# Substitutions in a minibinder against a DUF59 protein

The target is a DUF59 domain-containing protein from Oceanispirochaeta.

Target sequence: MEDSLKDKKEIENSFFEQLGEIYDPEIMAPITDLGLIYRIELKEDKSVEVDFTLTYPGCPWGPVLEKSIRKTLKRKNEWLDDVKTSMVFDPPWQVQFAKEELRIAMGYPI

Starting binder sequence: SSREERFEKIIKFYRKIVREFKKHGVSEEFIDKMRKLLDQYEDIDDRKEFEELMKLLERKEEAAIAEAKAKNQ

Folding the sequences together gives this model.
């Protein structure tokens, strides 16, 4: 019972780490470091829901990133029945969502 | 097939990147990031998405070379 919930959170954390292999093509940095992954939730039906965003709404790379998310999780987790992605813009992405070291490298104030 | 054509474009671009970046002294870090992007997106099925990605990467290549040349006194 508590072990199955703990397993769920550990699995969701592994999904987050796996998504660190996906780079935003314009910024050339992991989408996880940029704070583009808003939610990862493993469902009881062996599907996973992933909410992600873009650094700005007109960014043309949304479909490419969405496909990369689905491919990465399915390839690394063949036991998953489905990966459901949603591109969301609420809240709008802010540079403060990115890791500090990445903000410094991009020239933003701490 | 069109898949084979896309693979050939990626291979040619990768060889060009390695040759030109090392020739002009572009950082190894930038070269590694560019290689990772090419590997990450090599299997894009949609032709329009693939062509837009290749255009983006070409612009990044050109900017990196220009920056390296400017630092080359």
């Amino acid at each position: 019972m508590e072990d199955s919930l703990k397993d769920k959170k550990e699995i969701e954390n592994s999904f987050f780490e796996q998504l660190g292999e996906i780079y935003d093509p314009e910024i050339m940095a992991p989408i996880t470091d940029l704070g583009l992954i808003y939610r990862i939730e493993l469902k009881e039906d062996k599907s996973v829901e992933v909410d992600f965003t873009l650094t700005y709404p007109g960014c043309p790379w949304g479909p490419v990133l969405e496909k990369s998310i689905r491919k990465t999780l399915k390839r690394k987790n063949e036991w998953l029945d489905d990966v459901k992605t949603s591109m969301v813009f609420d809240p709008p992405w802010q540079v403060q969502f990115a890791k500090e070291e990445l903000r410094i490298a991009m020239g933003y104030p701490i | 097939s069109s898949r084979e054509e896309r693979f050939e474009k990626i291979i040619k671009f990768y060889r060009k990147i390695v040759r030109e970046f090392k020739k002009h002294g572009v950082s190894e870090e930038f070269i590694d990031k560019m290689r990772k992007l090419l590997d990450q997106y090599e299997d894009i099925d949609d032709r329009k998405e693939f062509e837009e990605l290749m255009k983006l990467l070409e612009r990044k290549e050109e900017a990196a070379i220009a920056e390296a040349k400017a630092k080359n006194q």

All structures and binding changes described here are computational predictions, not laboratory observations.

## D46->S

Q: Binder D46 sits in a loop and just grazes target K67. What happens when it becomes serine?

A: Predicted affinity decreases, and the starting design remains the running best. The variant cannot be placed reliably on the target. Removing a negative charge near K67 may cost some electrostatic attraction.

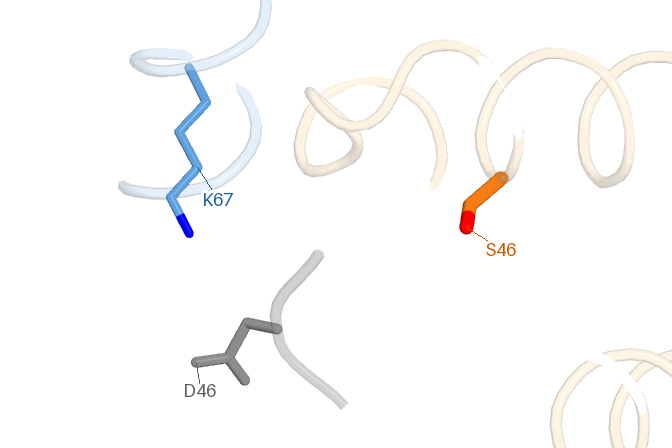
D46->S near target K67, overlaid on the earlier design's pose, with the old side chain gray, the new one orange and the target blue. Each close-up shows one of several predicted models, with close polar atoms joined by dashes; the description keeps to bonds found in a majority of the models.

## L53->P + L56->I

Q: In binder helix 3, L53 rests against target W61, while L56 touches target P25, E26 and W61. How do proline and isoleucine fare in their places?

A: The pair is predicted to be beneficial and is carried forward. Binder P53 meets target P60, W61 and V64, and I56 lies against target P25 and P60. Elsewhere, binder L37 and Y41 reach W61, and binder K33 gains a hydrogen bond to the backbone of target M28. Y41 gives up its hydrogen bond to the backbone of target Y23, and both it and binder E49 leave V64.

Proline often disrupts helices, but here the compact side chains may let the binder settle around W61. Neither substitution can be credited alone.

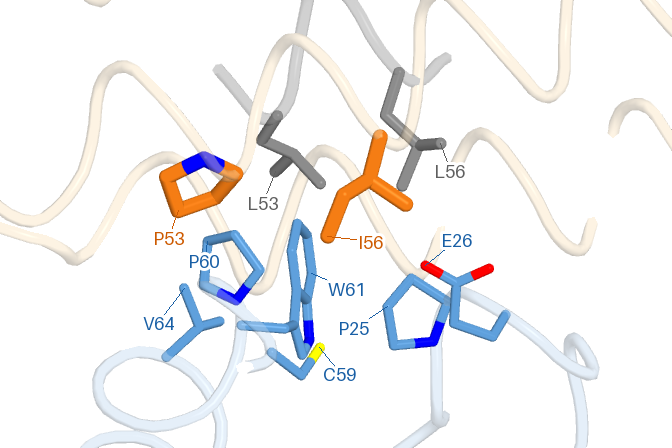
L53->P + L56->I with target P25, E26, C59, P60, W61 and V64.

## L57->E

Q: Binder L57, in helix 3, leans on target W61. What does glutamate do here?

A: Predicted affinity decreases sharply, so L57 stays. No dependable binding arrangement emerges. A charge pressed against the tryptophan ring would probably have to shed water with little in return.

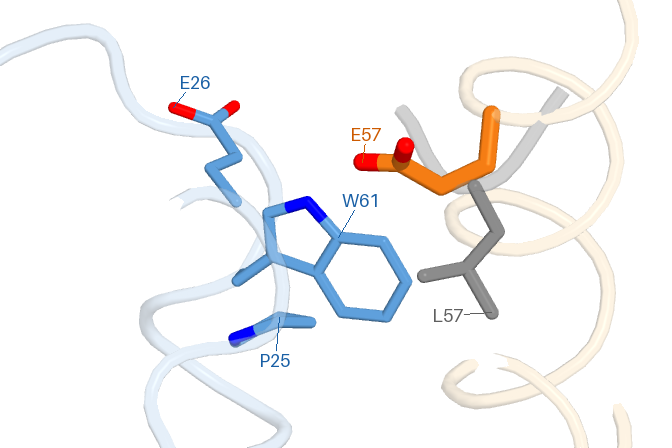
L57->E with target P25, E26 and W61.

## A63->E

Q: Binder A63, further along helix 3, has no lasting contact with the target. Does a glutamate make a difference?

A: Predicted affinity increases, and E63 joins the running best. It makes no lasting contact either, so the contacts do not explain the gain.

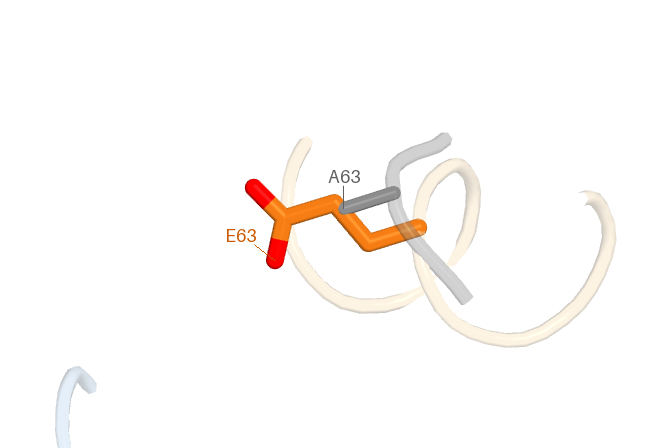
A63->E, with no target residue near enough to draw.

## E4->A

Q: Binder E4, in helix 1, does not consistently touch the target. What follows from trimming it to alanine?

A: The substitution is predicted to be about neutral and is not kept. Alanine likewise stays off the target, which may be why the change matters so little.

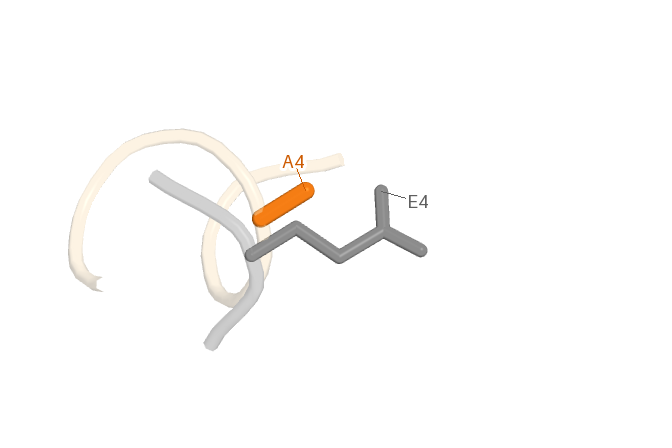
E4->A, with no target residue within drawing range.

## L37->W + R59->K

Q: Binder L37, in helix 2, nestles among target Y23, P25, M28 and W61, and binder R59, in helix 3, forms a salt bridge with target E26. What if they become tryptophan and lysine?

A: The pair is predicted to be strongly deleterious and is discarded. The variant has no reliable modelled position. Tryptophan may be too bulky for the space leucine fills, and lysine may bridge less well than arginine, but their effects cannot be separated.

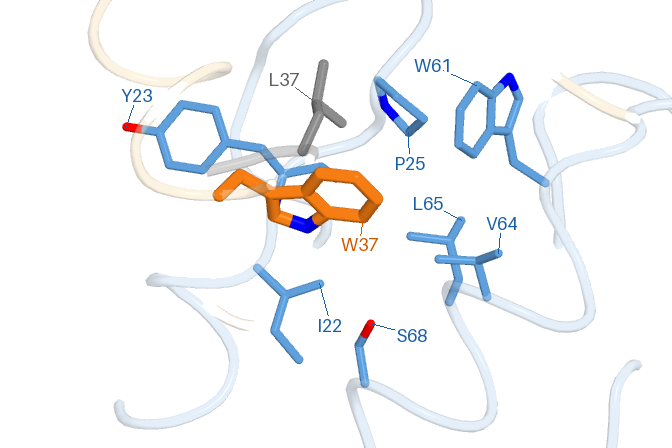
L37->W with target I22, Y23, P25, W61, V64, L65 and S68.

## K36->Q + I56->L

Q: Binder K36, in helix 2, lies against target Y23, and binder I56 against target P25 and P60. How does glutamine at 36 combine with a return to leucine at 56?

A: Predicted affinity decreases, leaving the running best unchanged. Q36 keeps Y23 and adds a hydrogen bond to the backbone of target E21, while L56 keeps both prolines and also reaches target E26. These added contacts do not account for the decline, though isoleucine's shape may simply fit better.

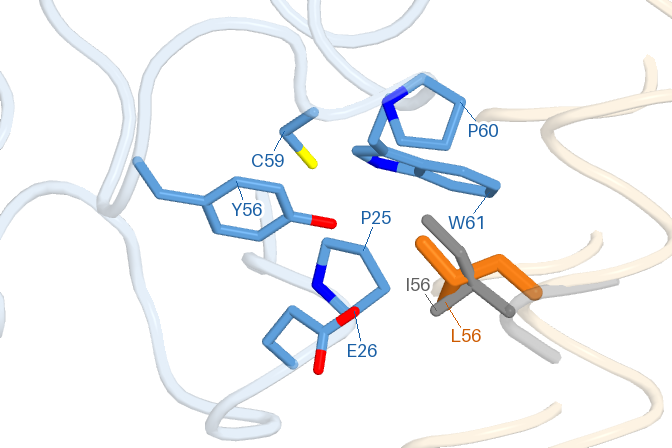
I56->L with target P25, E26, Y56, C59, P60 and W61.

## K36->R + L37->V

Q: Binder K36 touches target Y23, and its neighbor L37 touches target Y23, P25, M28 and W61. What comes of arginine and valine here?

A: A large decrease in predicted affinity follows, and neither is kept. R36 still meets Y23, but V37 loses it while retaining its other partners. Also gone are the hydrogen bond from binder K33 to M28 and the salt bridges from binder D45 and R59 to target K67 and E26, respectively. Valine may underfill a central spot and loosen its surroundings, although arginine could contribute.

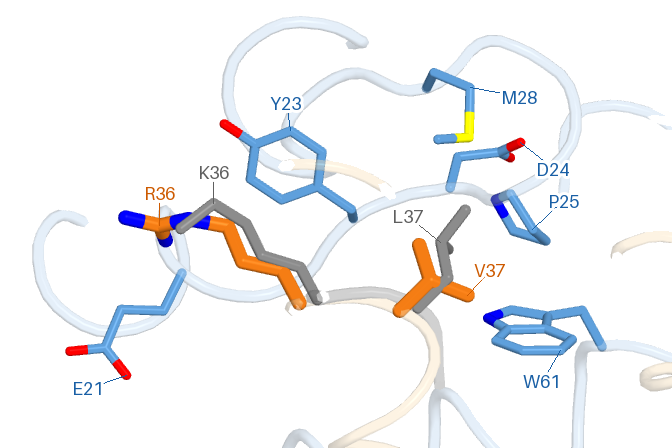
K36->R + L37->V with target E21, Y23, D24, P25, M28 and W61.

## K36->V + Y41->F

Q: In binder helix 2, K36 contacts target Y23 and Y41 contacts target W61. What is the effect of valine and phenylalanine?

A: Together they are predicted to be beneficial, giving a new running best. V36 holds on to Y23, and F41 touches target V64 as well as W61, although binder D45 loses its salt bridge with target K67. Both substitutions remove polar groups beside aromatic rings, which plausibly suits this surface. Their separate shares are unknown.

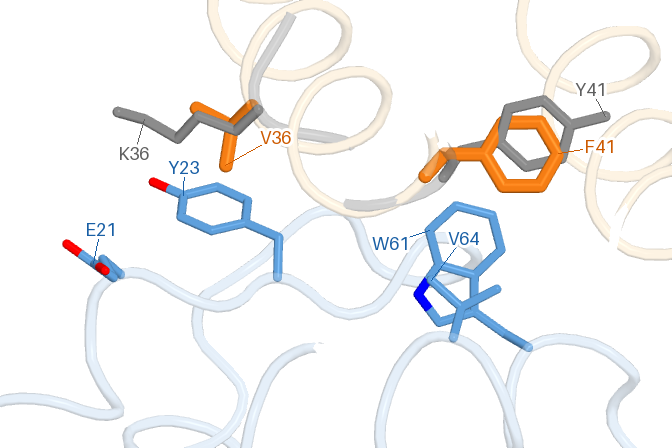
K36->V + Y41->F with target E21, Y23, W61 and V64.

## V36->D + K60->Y

Q: Binder V36 rests on target Y23. Binder K60, in helix 3, donates a hydrogen bond to the backbone of target E26 and lies against target M28. How do aspartate and tyrosine compare?

A: Predicted affinity decreases steeply, and the running best stands. No trustworthy complex is obtained. Aspartate may be a poor partner for an aromatic ring, and tyrosine may miss the backbone oxygen that flexible lysine reaches.

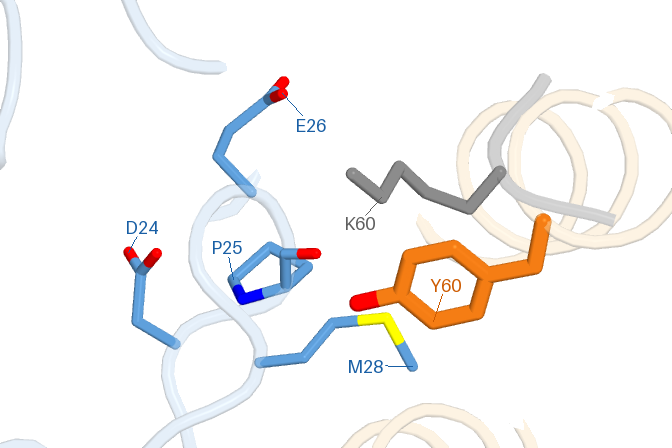
K60->Y overlaid on the earlier design's pose, with target D24, P25, E26 and M28.

## E49->I + I56->K

Q: In binder helix 3, E49 touches target P63 and forms a salt bridge with target K67, while I56 covers target P25 and P60. What happens with isoleucine at 49 and lysine at 56?

A: This combination is predicted to be highly deleterious and is set aside. Its placement on the target is uncertain. It removes a salt bridge partner and puts a charge where nonpolar proline rings were met, and either could be responsible.

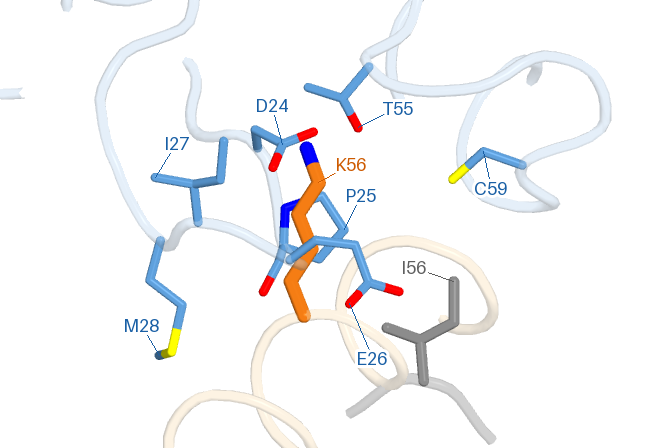
I56->K overlaid on the earlier design's pose, with target residues including P25, E26, I27 and C59.

## K33->Q + P53->R

Q: Binder K33, in helix 2, lies along target Y23 and M28 and hydrogen-bonds to the M28 backbone. Binder P53 fits against target P60, W61 and V64. What do glutamine and arginine bring?

A: Predicted affinity decreases greatly, so K33 and P53 remain. The variant finds no convincing position. Long, charged arginine seems ill suited to the snug nonpolar site, and glutamine may not reproduce lysine's contacts.

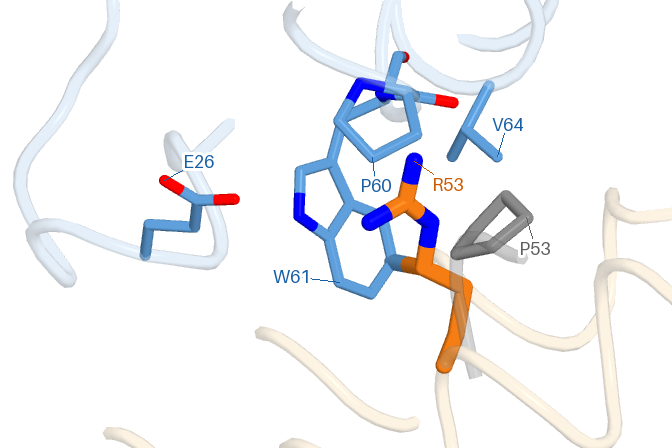
P53->R with target E26, P60, W61 and V64.

## F41->L

Q: Binder F41 sits against target W61 and V64. How does leucine compare with the aromatic ring?

A: Leucine is predicted to be beneficial and is carried forward. L41 keeps W61 but no longer touches V64. This lone substitution shows that the prediction does not require a ring here, and the smaller nonpolar side chain may sit more comfortably beside the tryptophan.

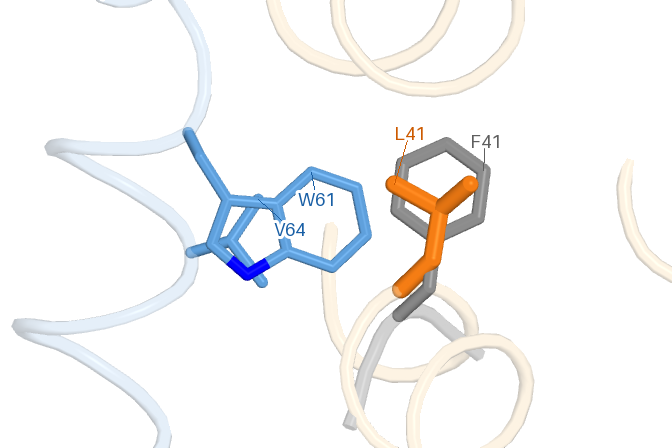
F41->L with target W61 and V64.

## L41->A + I56->K

Q: Binder L41 contacts target W61, and binder I56 contacts target P25 and P60. What if they become alanine and lysine?

A: There is a large decrease in predicted affinity, and both are dropped. No binding arrangement is modelled with confidence. Alanine may be too short to reach W61. Both variants with I56->K fare badly, which casts suspicion on the lysine without isolating it.

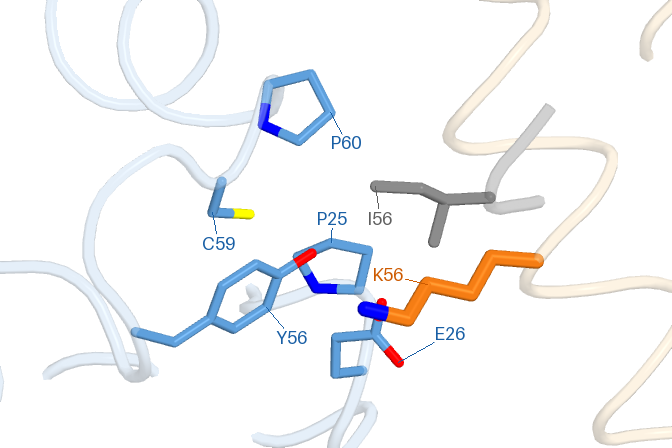
I56->K overlaid on the earlier design's pose, with target P25, E26, Y56, C59 and P60.

## D32->F + R47->D

Q: Neither binder D32, in helix 2, nor binder R47, in helix 3, keeps a regular contact with the target. What results from phenylalanine and aspartate?

A: Predicted affinity increases, and the pair enters the running best. F32 only brushes target Y23, and D47 has no consistent partner, so the contacts explain little. A more favorable charge balance is possible, but neither substitution is tested alone.

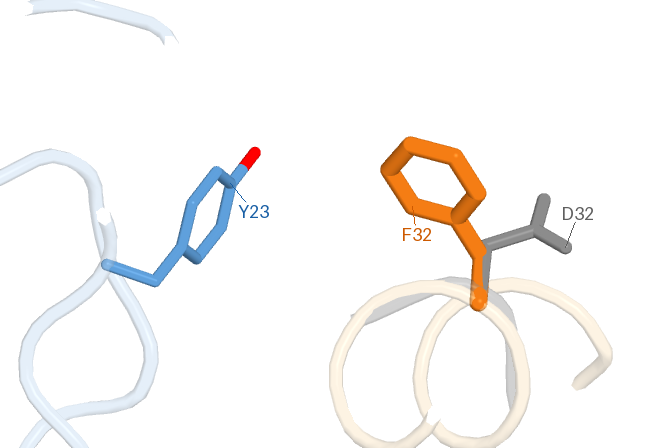
D32->F with target Y23.

## E52->D + K60->L

Q: In binder helix 3, E52 touches target P60, while K60 lies against target E26 and M28 and hydrogen-bonds to the E26 backbone. How do aspartate and leucine perform?

A: They are predicted to be strongly deleterious and are not adopted. The complex is too uncertain to read contacts from. Leucine's side chain cannot donate the hydrogen bond, and aspartate may fall short of P60. Both variants that replace K60 suffer large predicted losses, though each carries another substitution.

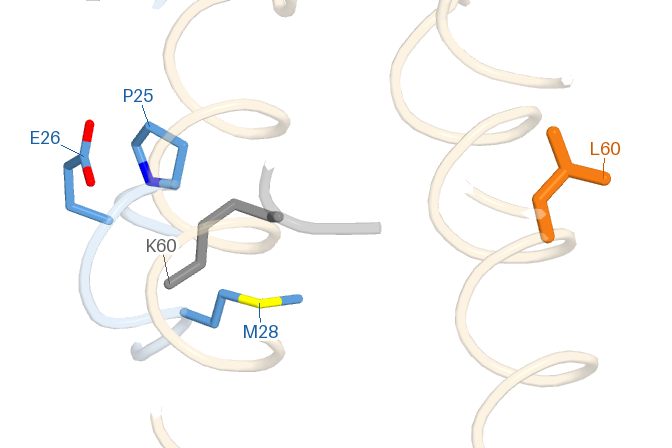
K60->L overlaid on the earlier design's pose, with target P25, E26 and M28.

## I44->V

Q: Binder I44, in the loop between helices 2 and 3, touches target V64. What does shortening it to valine do?

A: Predicted affinity is essentially unchanged, and I44 is retained. V44 still meets V64, although binder D43 loses its packing and backbone hydrogen bond with target K67. Either branched side chain appears adequate here.

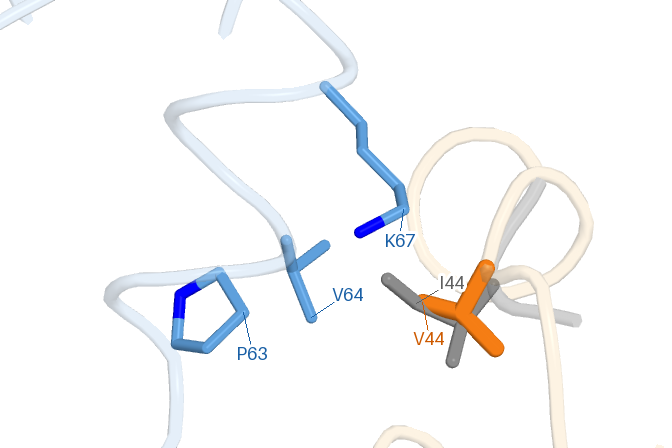
I44->V with target P63, V64 and K67.

## The resulting design

The overall best carries L53->P + L56->I + A63->E + K36->V + Y41->L + D32->F + R47->D, with position 41 changed by way of phenylalanine. Its predicted affinity is far higher than the starting design's, and its interface is modelled with confidence.

Final binder sequence: SSREERFEKIIKFYRKIVREFKKHGVSEEFIFKMRVLLDQLEDIDDDKEFEEPMKILERKEEEAIAEAKAKNQ

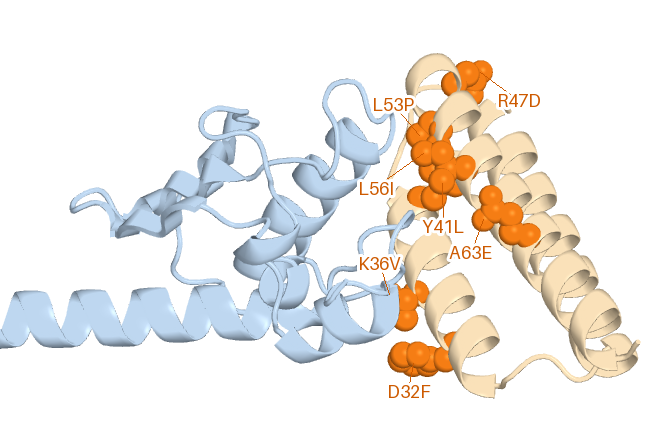
The whole final complex, with the target pale blue, the binder pale orange and side chains that differ from the start as orange spheres.

## What this target wants from a binder

The predictions favor a closely fitted nonpolar center. Binder L37, L41, P53 and L57 gather around target W61, binder I56 covers target P25 and P60, and binder V36 rests on target Y23. Moderate size seems to suit this surface: leucine is favored over phenylalanine at 41, while support for V36, P53 and I56 comes from paired substitutions. Position 44 accepts isoleucine or valine against target V64.

Around that center, the favored design keeps polar anchors. Binder K33 and K60 hydrogen-bond to the backbones of target M28 and E26, and binder Q40 to that of target Y23. Binder D43, D45 and R59 form salt bridges with target K71, K67 and E26, respectively. Binder E63 and the F32 and D47 pair are also favored, for unclear reasons.

The predictions argue most directly against glutamate at binder position 57 and serine at 46. Paired substitutions also suggest avoiding a positive charge at 53 or 56, aspartate at 36, tryptophan or valine at 37, alanine at 41, and the loss of lysine at 33 or 60.